# Reading a nanobody interface on a branching enzyme

The surface this nanobody covers is a patchwork of strands and loops, where charged side chains lie among a few exposed hydrophobic ones. It belongs to a 1,4-alpha-glucan branching enzyme from Alphaproteobacteria, and the sequence may represent just one domain.

Target sequence: MSSAHPETDHDRIREWAESHGGRPAKVETEGEGGILRLDFQEPDEDLIEIDWTEFFEIFEDRKLALLLPEGRDSRFNKFVSRD

Starting nanobody (VHH): QVQLQESGGGLVQAGGSLRLSCAASGSISSFDAMGWYRQAPGKEREFVATIDSDGFAYYADSVKGRFTISRDNAKNTVYLQMNSLKPEDTAVYYCAVGRAGVGYYEKDYKYWGQGTQVTVSS

Predicted structure:
């Protein structure tokens, strides 16, 4: 069984992402600000690369956490609400 | 350029089991995640489970503990073992593939199968 934990610390998120080849990105939406992503491959037509400053501004504004895999070398991640 | 072929659907009594399979072929080198979604009549399609090439699996709360996703990387095939089936599991089940790091967002799954019907009778 795979397990994951919610992470909110910006340094831990950035370090995890970069160690797996991930870059901060977003998907444009009809609304304001877009939807956050981490991009681990060649940019695709739907993704806009952003810097970590903008990433964490959106992350905090929307009170998000990032579910990260535990103990396994996986690029799985999922954005969830902090509450 | 990716083809997905689901199989294993059918009619089963509540409490029973089914195993779904989905084989991917074609230009699959860009994809990492393989997953299952389902759609019941009159409802929106919903996430069921996903597994990446490293074997990390993630499940919807409604199926956790009853369904097990697995994959055979050599055959590019994903499986869904469905145990303790309930009438609420009745739906068309769709296989999908997506890029690395795709978890939950349906839009990030780029190729979809035609679906296989699962019907759970009480």
């Amino acid at each position: 069984m795979s397990s994951a934990h919610p992470e909110t610390d910006h340094d831990r998120i950035r370090e995890w992402a970069e160690s797996h080849g991930g870059r901060p990105a977003k998907v444009e939406t009809e609304g304001e600000g877009g939807i956050l992503r981490l991009d681990f491959q060649e940019p695709d037509e739907d993704l806009i690369e952003i810097d970590w400053t903008e990433f964490f501004e959106i992350f905090e504004d929307r009170k998000l956490a990032l579910l990260l895999p535990e103990g396994r070398d996986s690029r799985f991640n999922k954005f969830v609400s902090r509450d | 350029q990716v083809q997905l072929q689901e199989s294993g659907g059918g009619l089963v009594q509540a409490g029973g089991s089914l195993r779904l399979s989905c084989a991917a072929s074609g230009s699959i080198s860009s994809f990492d995640a393989m997953g299952w979604y389902r759609q019941a009549p009159g409802k929106e399609r919903e996430f069921v489970a996903t597994i990446d090439s490293d074997g990390f699996a993630y499940y919807a709360d409604s199926v956790k503990g009853r369904f097990t996703i697995s994959r055979d990387n050599a055959k590019n095939t994903v499986y869904l073992q469905m145990n303790s089936l309930k009438p609420e599991d009745t739906a068309v089940y769709y296989c999908a593939v997506g890029r690395a790091g795709v978890g939950y967002y349906e839009k990030d799954y780029k190729y979809w199968g035609q679906g296989t019907q699962v019907t759970v009778s009480s």

Residues are numbered sequentially along each chain, without an antibody numbering scheme. All structures and outcomes here come from computer prediction, not from experiment.

In the starting model, the binder's CDR2 lies against the target's N-terminus and the stretch from Leu67 to Lys78. CDR3 reaches the target's Arg37, the loop around Gln41, and Lys78, while CDR1 touches Gln41 and Arg75. Each variant is built on and compared with the template, the best design up to that point.

## 1. What happens when Tyr104 goes to Phe and Asp108 to Asn?

The variant is predicted to bind worse. In CDR3, Phe104 rests on the target's Lys78 just as the tyrosine did. Asp108, however, formed a salt bridge with the target's Arg37, and neutral Asn hardly reaches it. The lost charge pair is a plausible cause, though the two changes are not separated.

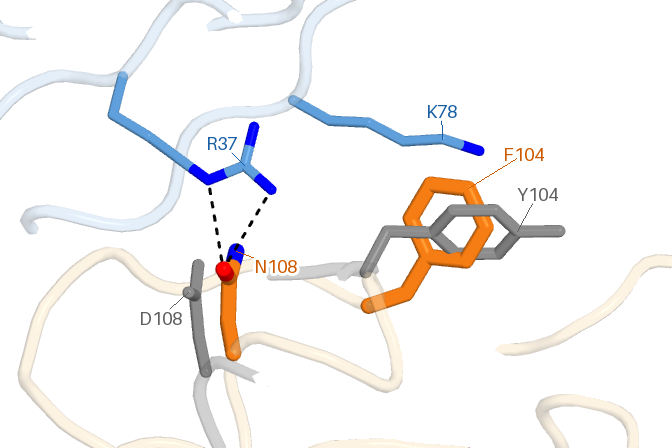
Tyr104 to Phe and Asp108 to Asn near target Arg37 and Lys78, with old side chains in gray, new ones in orange and target residues in blue. Throughout, dashed lines are the polar contacts of just the one model drawn; the discussion ignores those that don't recur across predictions.

## 2. How does Asp54 to Ser affect CDR2?

It is predicted to bind more tightly, and Ser54 enters the template. The backbone hydrogen bond to the target's Arg72 survives, and serine adds packing against Ser74. The target's Asp73 is close by, so removing a negative charge may also relieve repulsion.

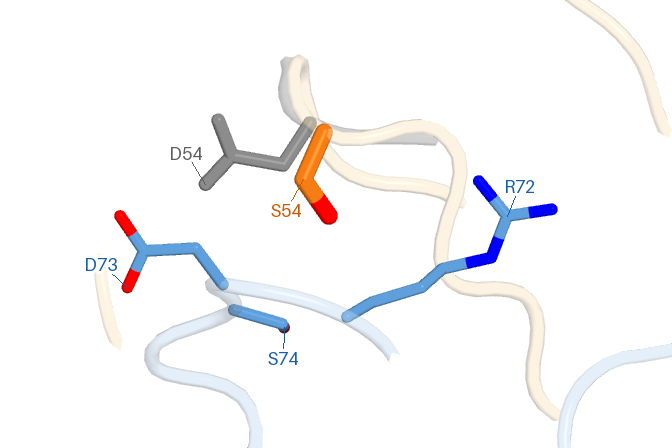
Asp54 to Ser, with target Arg72, Asp73 and Ser74.

## 3. What follows from Ser54 to Val with Tyr58 to Gln?

This pair underperforms in silico. Val54 keeps the contacts serine made. In the same CDR, Tyr58 lay against the target's Leu67, Phe76 and Lys78 and hydrogen-bonded to the lysine, whereas Gln58 retains only Phe76. Losing the broad ring over this partly hydrophobic patch is the likelier explanation.

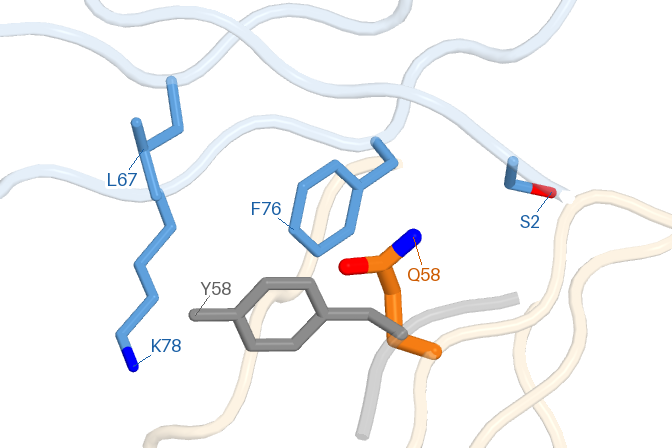
Tyr58 to Gln, with target Ser2, Leu67, Phe76 and Lys78.

## 4. Where do Ser30 to Thr and Val102 to Ser lead?

Together they are predicted to bind better, and both are carried forward. Thr30 in CDR1 keeps the backbone hydrogen bond to the target's Gln41. Val102 in CDR3 only grazed the target's Phe76, and serine has no stable partner. Elsewhere, the binder's Tyr105 gains a hydrogen bond to the backbone of Phe79, while its Gly101 loses one to Asn77. These contacts do not clearly explain the gain.

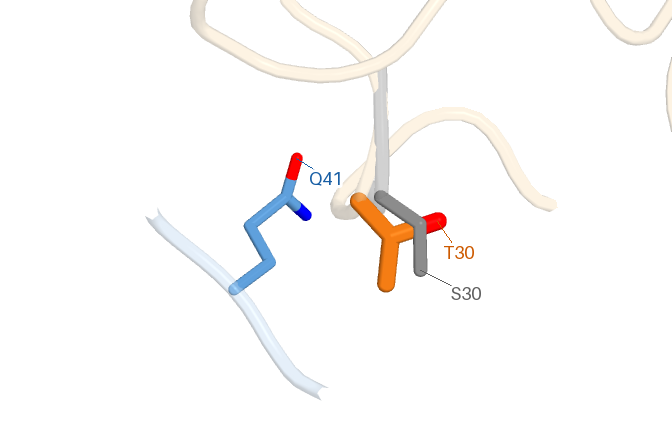
Ser30 to Thr, with target Gln41.

## 5. What does Ala57 to His do?

Predicted binding is about the same, so the template keeps alanine. This CDR2 residue already bonds to the target's Ser2 through its backbone. Histidine adds further hydrogen bonds there and packs against Met1 and Ser2. Chain ends are often mobile, which may be why the extra contacts count for little.

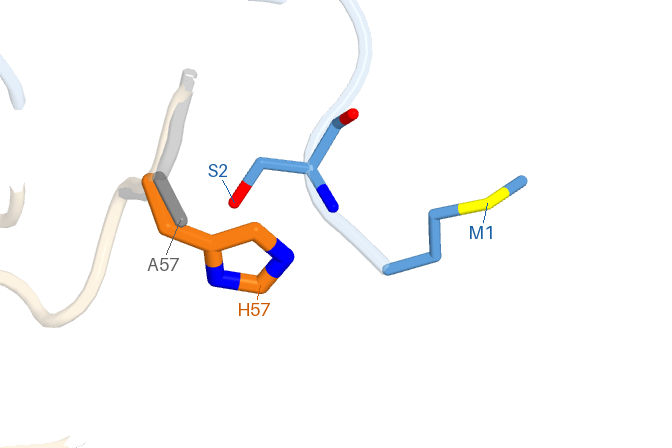
Ala57 to His, with target Met1 and Ser2.

## 6. And Gly101 to Phe, in CDR3?

The variant is predicted to bind far more weakly. Glycine only brushed the target's Phe40, Arg75 and Asn77. Phenylalanine presses on Phe40, Gln41 and Arg75 and makes a backbone hydrogen bond to Asn77, but the binder's Thr30, Thr50 and Ser54 all lose contacts. The ring probably wedges the binder out of its former seat.

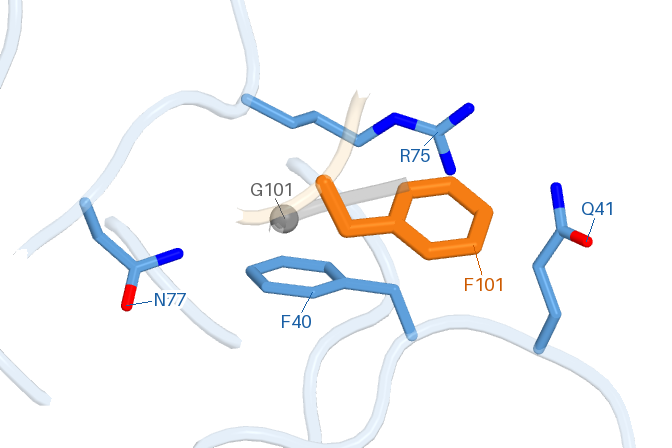
Gly101 to Phe, with target Phe40, Gln41, Arg75 and Asn77.

## 7. How does the design respond to Tyr58 to Phe and Arg99 to Ser?

It performs much like the template in silico, and neither change is kept. Phe58 loses the hydrogen bond to the target's Lys78 but preserves the packing, suggesting that the ring matters more than the hydroxyl. In CDR3, Ser99 gives up arginine's salt bridge to the target's Asp39 and its contacts with Gln41 and Glu42. Several other contacts go too, including the binder's Asp108 bridge, perhaps offset by Ser102 settling against the target's Phe76 and Asn77.

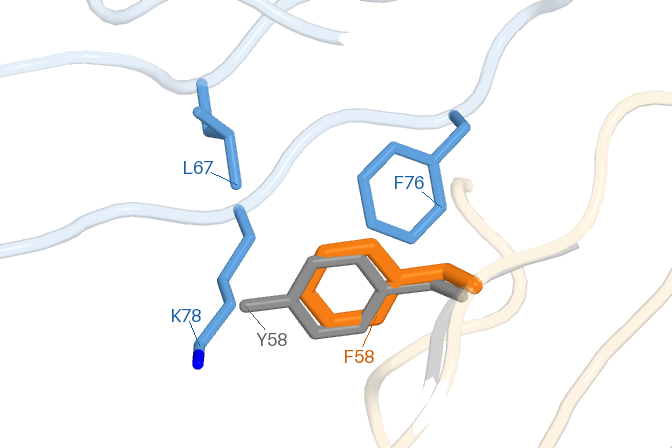
Tyr58 to Phe, with target Leu67, Phe76 and Lys78.

## 8. What comes of Ser54 to Ala?

The prediction barely moves, and serine stays. Ala54 lacks the backbone hydrogen bond to the target's Arg72 but lies against Asp73 and Ser74. The serine hydroxyl therefore seems dispensable, and its advantage over aspartate may come from being small and uncharged.

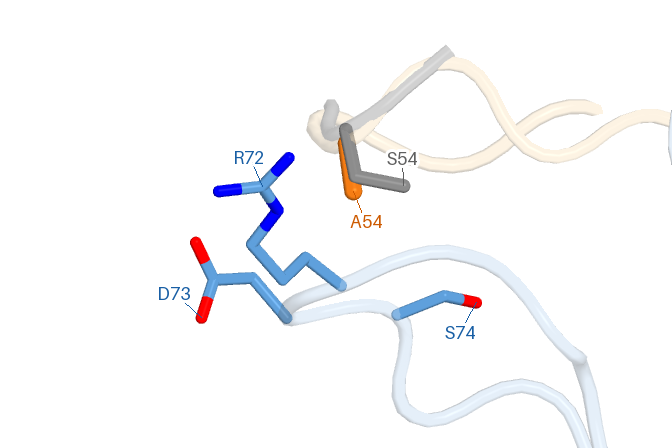
Ser54 to Ala, with target Arg72, Asp73 and Ser74.

## 9. What if Asp52 goes to Asn and Ala100 to Ser?

Predicted binding is far worse, and the model cannot place the binder reliably. In the template, Asp52 in CDR2 hydrogen-bonds to the target's Ser74. Ala100 in CDR3 sits against Gln41 and Arg75, with a backbone bond to Gln41. Without a trustworthy structure, we cannot tell whether the lost charge, the added hydroxyl or both are responsible.

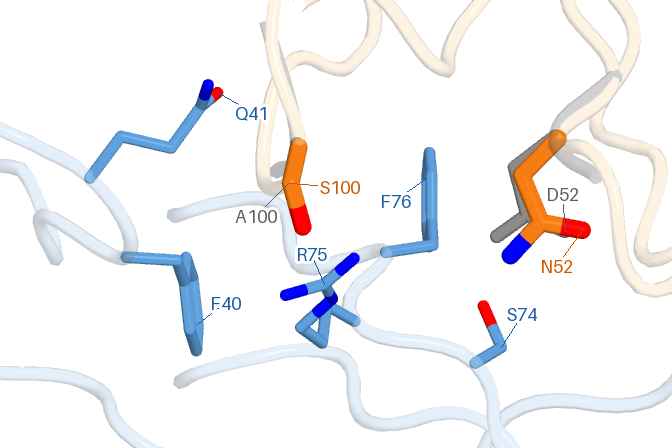
Ala100 to Ser and Asp52 to Asn, laid onto the earlier design's pose, with target Phe40, Gln41, Ser74, Arg75 and Phe76.

## 10. How does Phe56 to Met fare?

It underperforms by a wide margin in silico. The Phe56 ring in CDR2 spans the target's Ser2, Ser3, Pro69, Arg72, Ser74 and Phe76. Methionine holds only Pro69, Ser74 and Phe76, and the binder's Tyr58 loses Leu67 and Lys78. Although the binder's Ala33 and Asp52 now touch Phe76, a flexible chain apparently cannot replace the flat ring that ties the N-terminus to this patch.

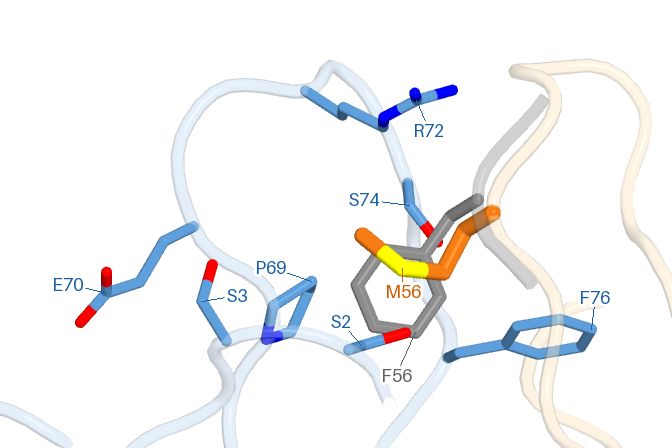
Phe56 to Met, with target Ser2, Ser3, Pro69, Glu70, Arg72, Ser74 and Phe76.

## 11. What is the effect of Asp52 to Tyr?

This variant is predicted to bind much worse, with no dependable placement on the target. Tyrosine replaces the short carboxylate that bonded to the target's Ser74 with a bulky neutral ring. Crowding and lost hydrogen bonding are both possible, but there are no reliable new contacts to check.

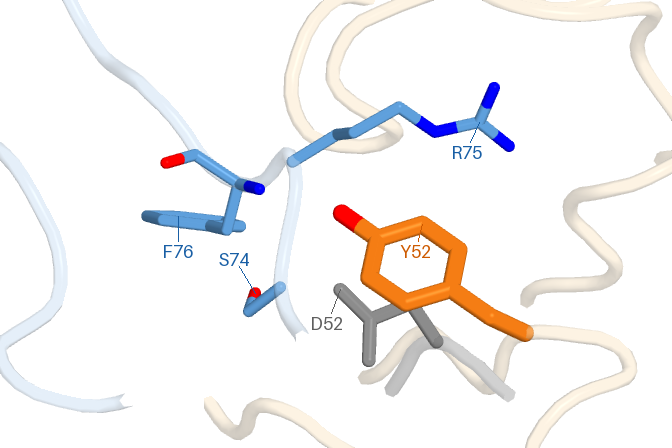
Asp52 to Tyr, with target Ser74, Arg75 and Phe76.

## 12. What about Arg99 to Leu with Tyr104 to Asp?

The two leave predicted binding essentially level, and the template stands. Leu99 still touches the target's Gln41 but loses the Asp39 salt bridge and the bond to Glu42's backbone. Asp104 stays against the target's Lys78 and adds a salt bridge to it. A gain may be cancelling a loss, or both changes may matter little.

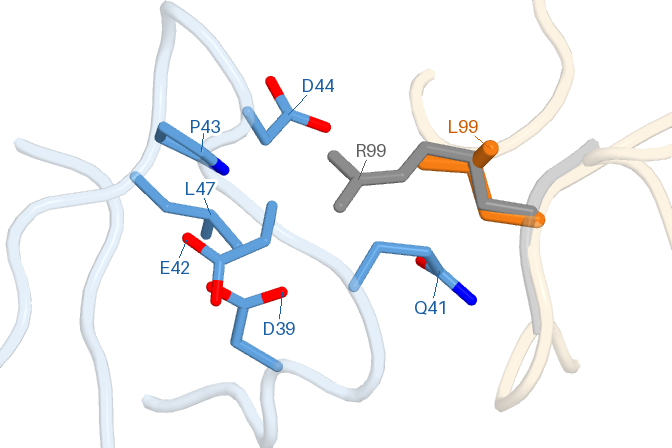
Arg99 to Leu, with target Asp39, Gln41, Glu42, Pro43, Asp44 and Leu47.

## 13. Where do Ser54 to Lys and Tyr105 to Glu leave the design?

It is predicted to bind far more weakly. Lys54 trades serine's contacts with the target's Arg72 and Ser74 for a salt bridge to Asp73. In CDR3, Glu105 scarcely touches the target's Arg37 and Lys78, against which the tyrosine packed, and the bond to Phe79's backbone goes. The binder's Tyr58 also loses its hydrogen bond to Lys78. Either change could be responsible, but matching charges on paper does not guarantee a good fit.

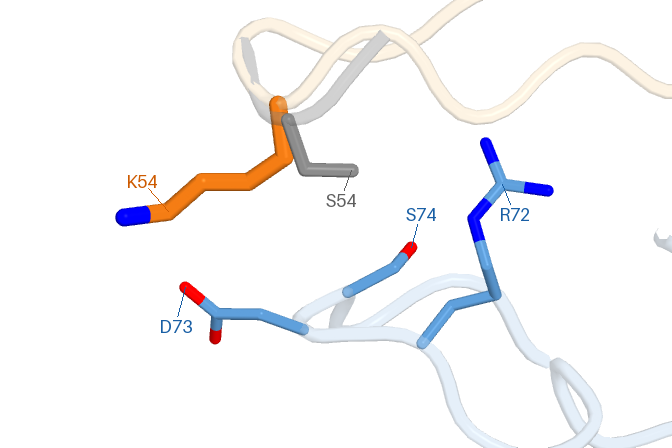
Ser54 to Lys, with target Arg72, Asp73 and Ser74.

## 14. What does Asp52 to Glu bring?

The variant is predicted to bind worse. Glutamate keeps the hydrogen bond to the target's Ser74, packs on Ser74 and Phe76, and reaches the backbone of Arg75 and Phe76. The binder's Ser54, however, loses its packing on Ser74. The longer chain may push CDR2 out of position. Taken with the Asn and Tyr variants, this suggests that both length and charge matter here.

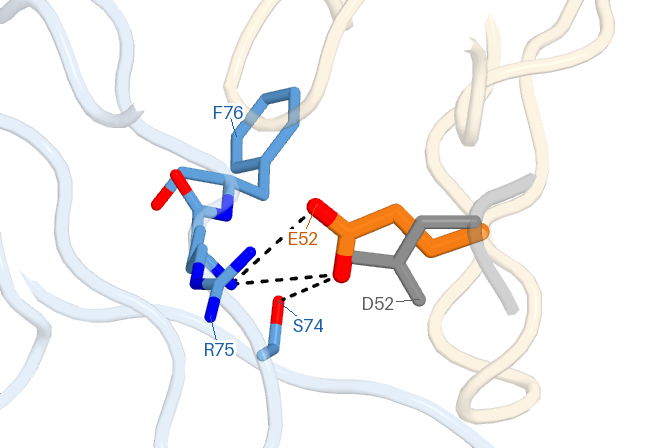
Asp52 to Glu, with target Ser74, Arg75 and Phe76.

## 15. What happens with Ala100 to Val and Tyr104 to Asp?

The pair outperforms the template in silico, and both changes are adopted. Val100 keeps alanine's contacts with the target's Gln41 and Arg75 and extends to Phe40, a suitable partner for a branched hydrophobic group. Asp104 again forms a salt bridge with Lys78. The binder's Gly101 regains its backbone bond to Asn77, while its Thr50 and Tyr105 each lose a contact. Neither change was tried alone, so the credit belongs to the pair.

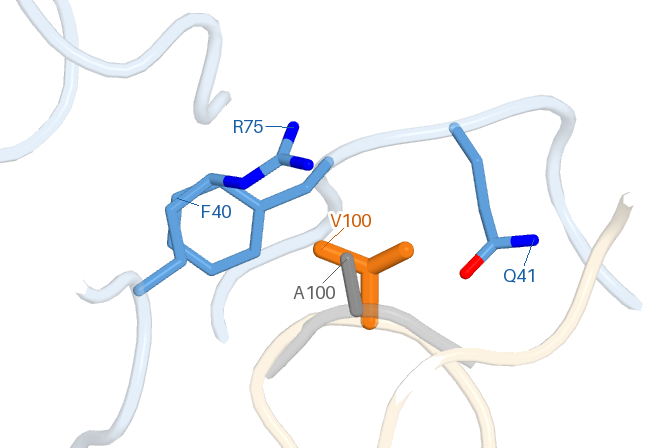
Ala100 to Val, with target Phe40, Gln41 and Arg75.

## 16. How do Val100 to Pro and Gly101 to Pro play out?

Much weaker binding is predicted. Pro100 still touches the target's Gln41 and Arg75, and Pro101 lies against Phe40 and Asn77, but the backbone hydrogen bonds to Gln41 and Asn77 vanish. Proline has no amide hydrogen to donate and restricts the backbone, so this stretch of CDR3 probably loses both its bonding groups and its shape.

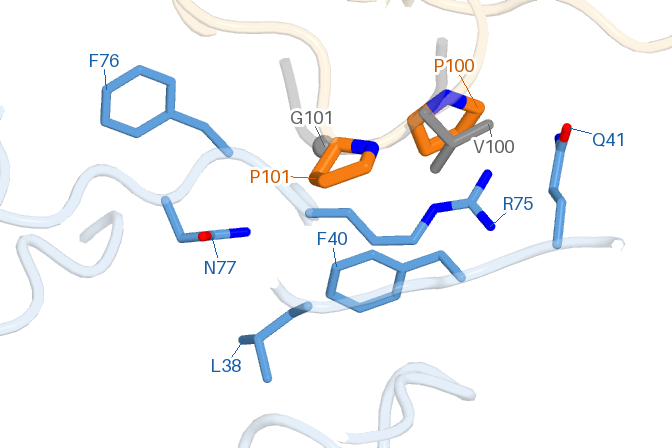
Gly101 to Pro and Val100 to Pro, with target Leu38, Phe40, Gln41, Arg75, Phe76 and Asn77.

## 17. What results from Phe56 to Gly and Ser102 to Arg?

This variant is predicted to bind far worse. Arg102 forms salt bridges with the target's Asp39 and Asp44, where serine merely skimmed Phe76. Gly56, though, gives up almost all of the ring's packing, and the binder's neighbouring Ser54, Ala57 and Tyr58 lose contacts too. Since methionine alone was very costly at 56, the missing ring is the likely cause.

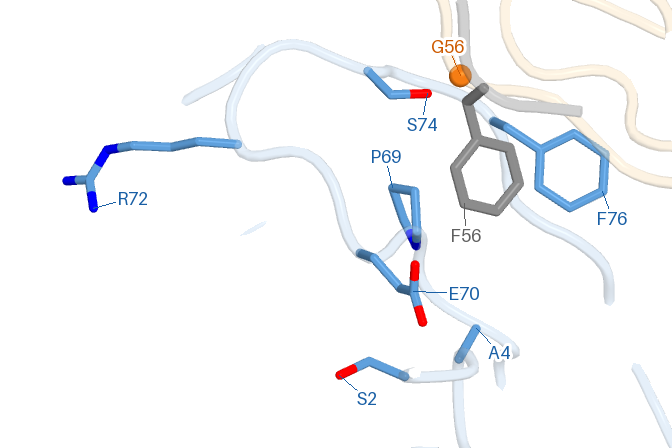
Phe56 to Gly, with target Ser2, Ala4, Pro69, Glu70, Arg72, Ser74 and Phe76.

## 18. What do Tyr58 to Ser and Lys110 to Leu do?

They underperform in silico. Ser58, like glutamine before it, keeps only the target's Phe76, releasing Leu67 and Lys78. In CDR3, Leu110 cannot replace lysine's salt bridge to the target's Asp44. A few contacts appear elsewhere, including the binder's Arg99 against Leu47, but apparently do not compensate. Both losses may contribute.

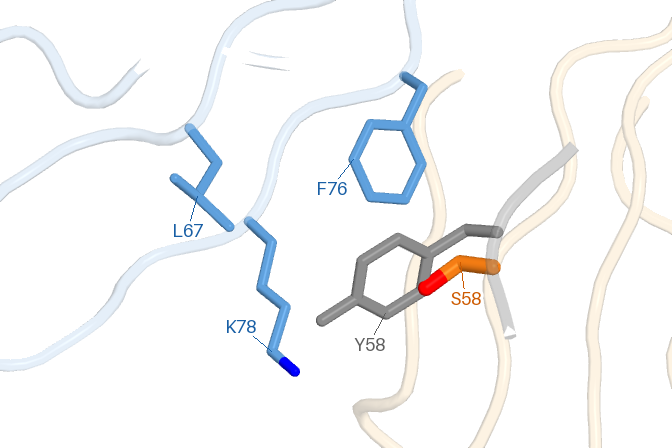
Tyr58 to Ser, with target Leu67, Phe76 and Lys78.

## The resulting design

The best design is variant 15, which carries Ser30 to Thr, Asp54 to Ser, Ala100 to Val, Val102 to Ser and Tyr104 to Asp. It is predicted to bind far better than the starting nanobody, and its interface is modelled with confidence.

Final sequence: QVQLQESGGGLVQAGGSLRLSCAASGSISTFDAMGWYRQAPGKEREFVATIDSSGFAYYADSVKGRFTISRDNAKNTVYLQMNSLKPEDTAVYYCAVGRVGSGDYEKDYKYWGQGTQVTVSS

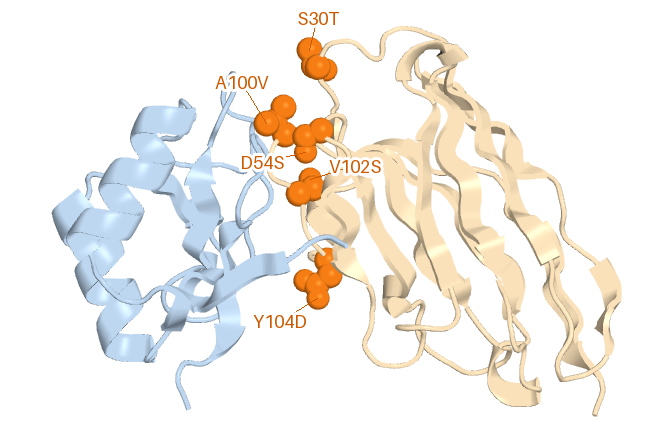
The whole final complex, with the target in pale blue, the binder in pale orange and side chains that differ from the start as orange spheres.

## What this target wants from a binder

The predictions favor an aromatic core in CDR2. The binder's Phe56 covers the target's Pro69, Phe76 and N-terminus, and a ring at binder position 58, Tyr or probably Phe, covers Leu67, Phe76 and Lys78. Beside them, the models prefer Asp at 52, bonded to the target's Ser74, and a small neutral residue at 54.

In CDR3, they favor a compact hydrophobic residue such as Val at 100 and Gly at 101, leaving the backbone free to bond to the target's Gln41 and Asn77. The best design also pairs its Asp104, Asp108 and Lys110 with the target's Lys78, Arg37 and Asp44, respectively, and rests Tyr105 on Ile35 and Arg37. These positions were changed only alongside others, so their individual worth is less certain. Binder positions 57 and 99 appear more tolerant.

The predictions argue against removing either CDR2 ring, replacing Asp52, putting bulk at 101, or placing prolines at 100 and 101 together. On this surface, new contacts are a poor bargain when they displace the ones already seating the binder.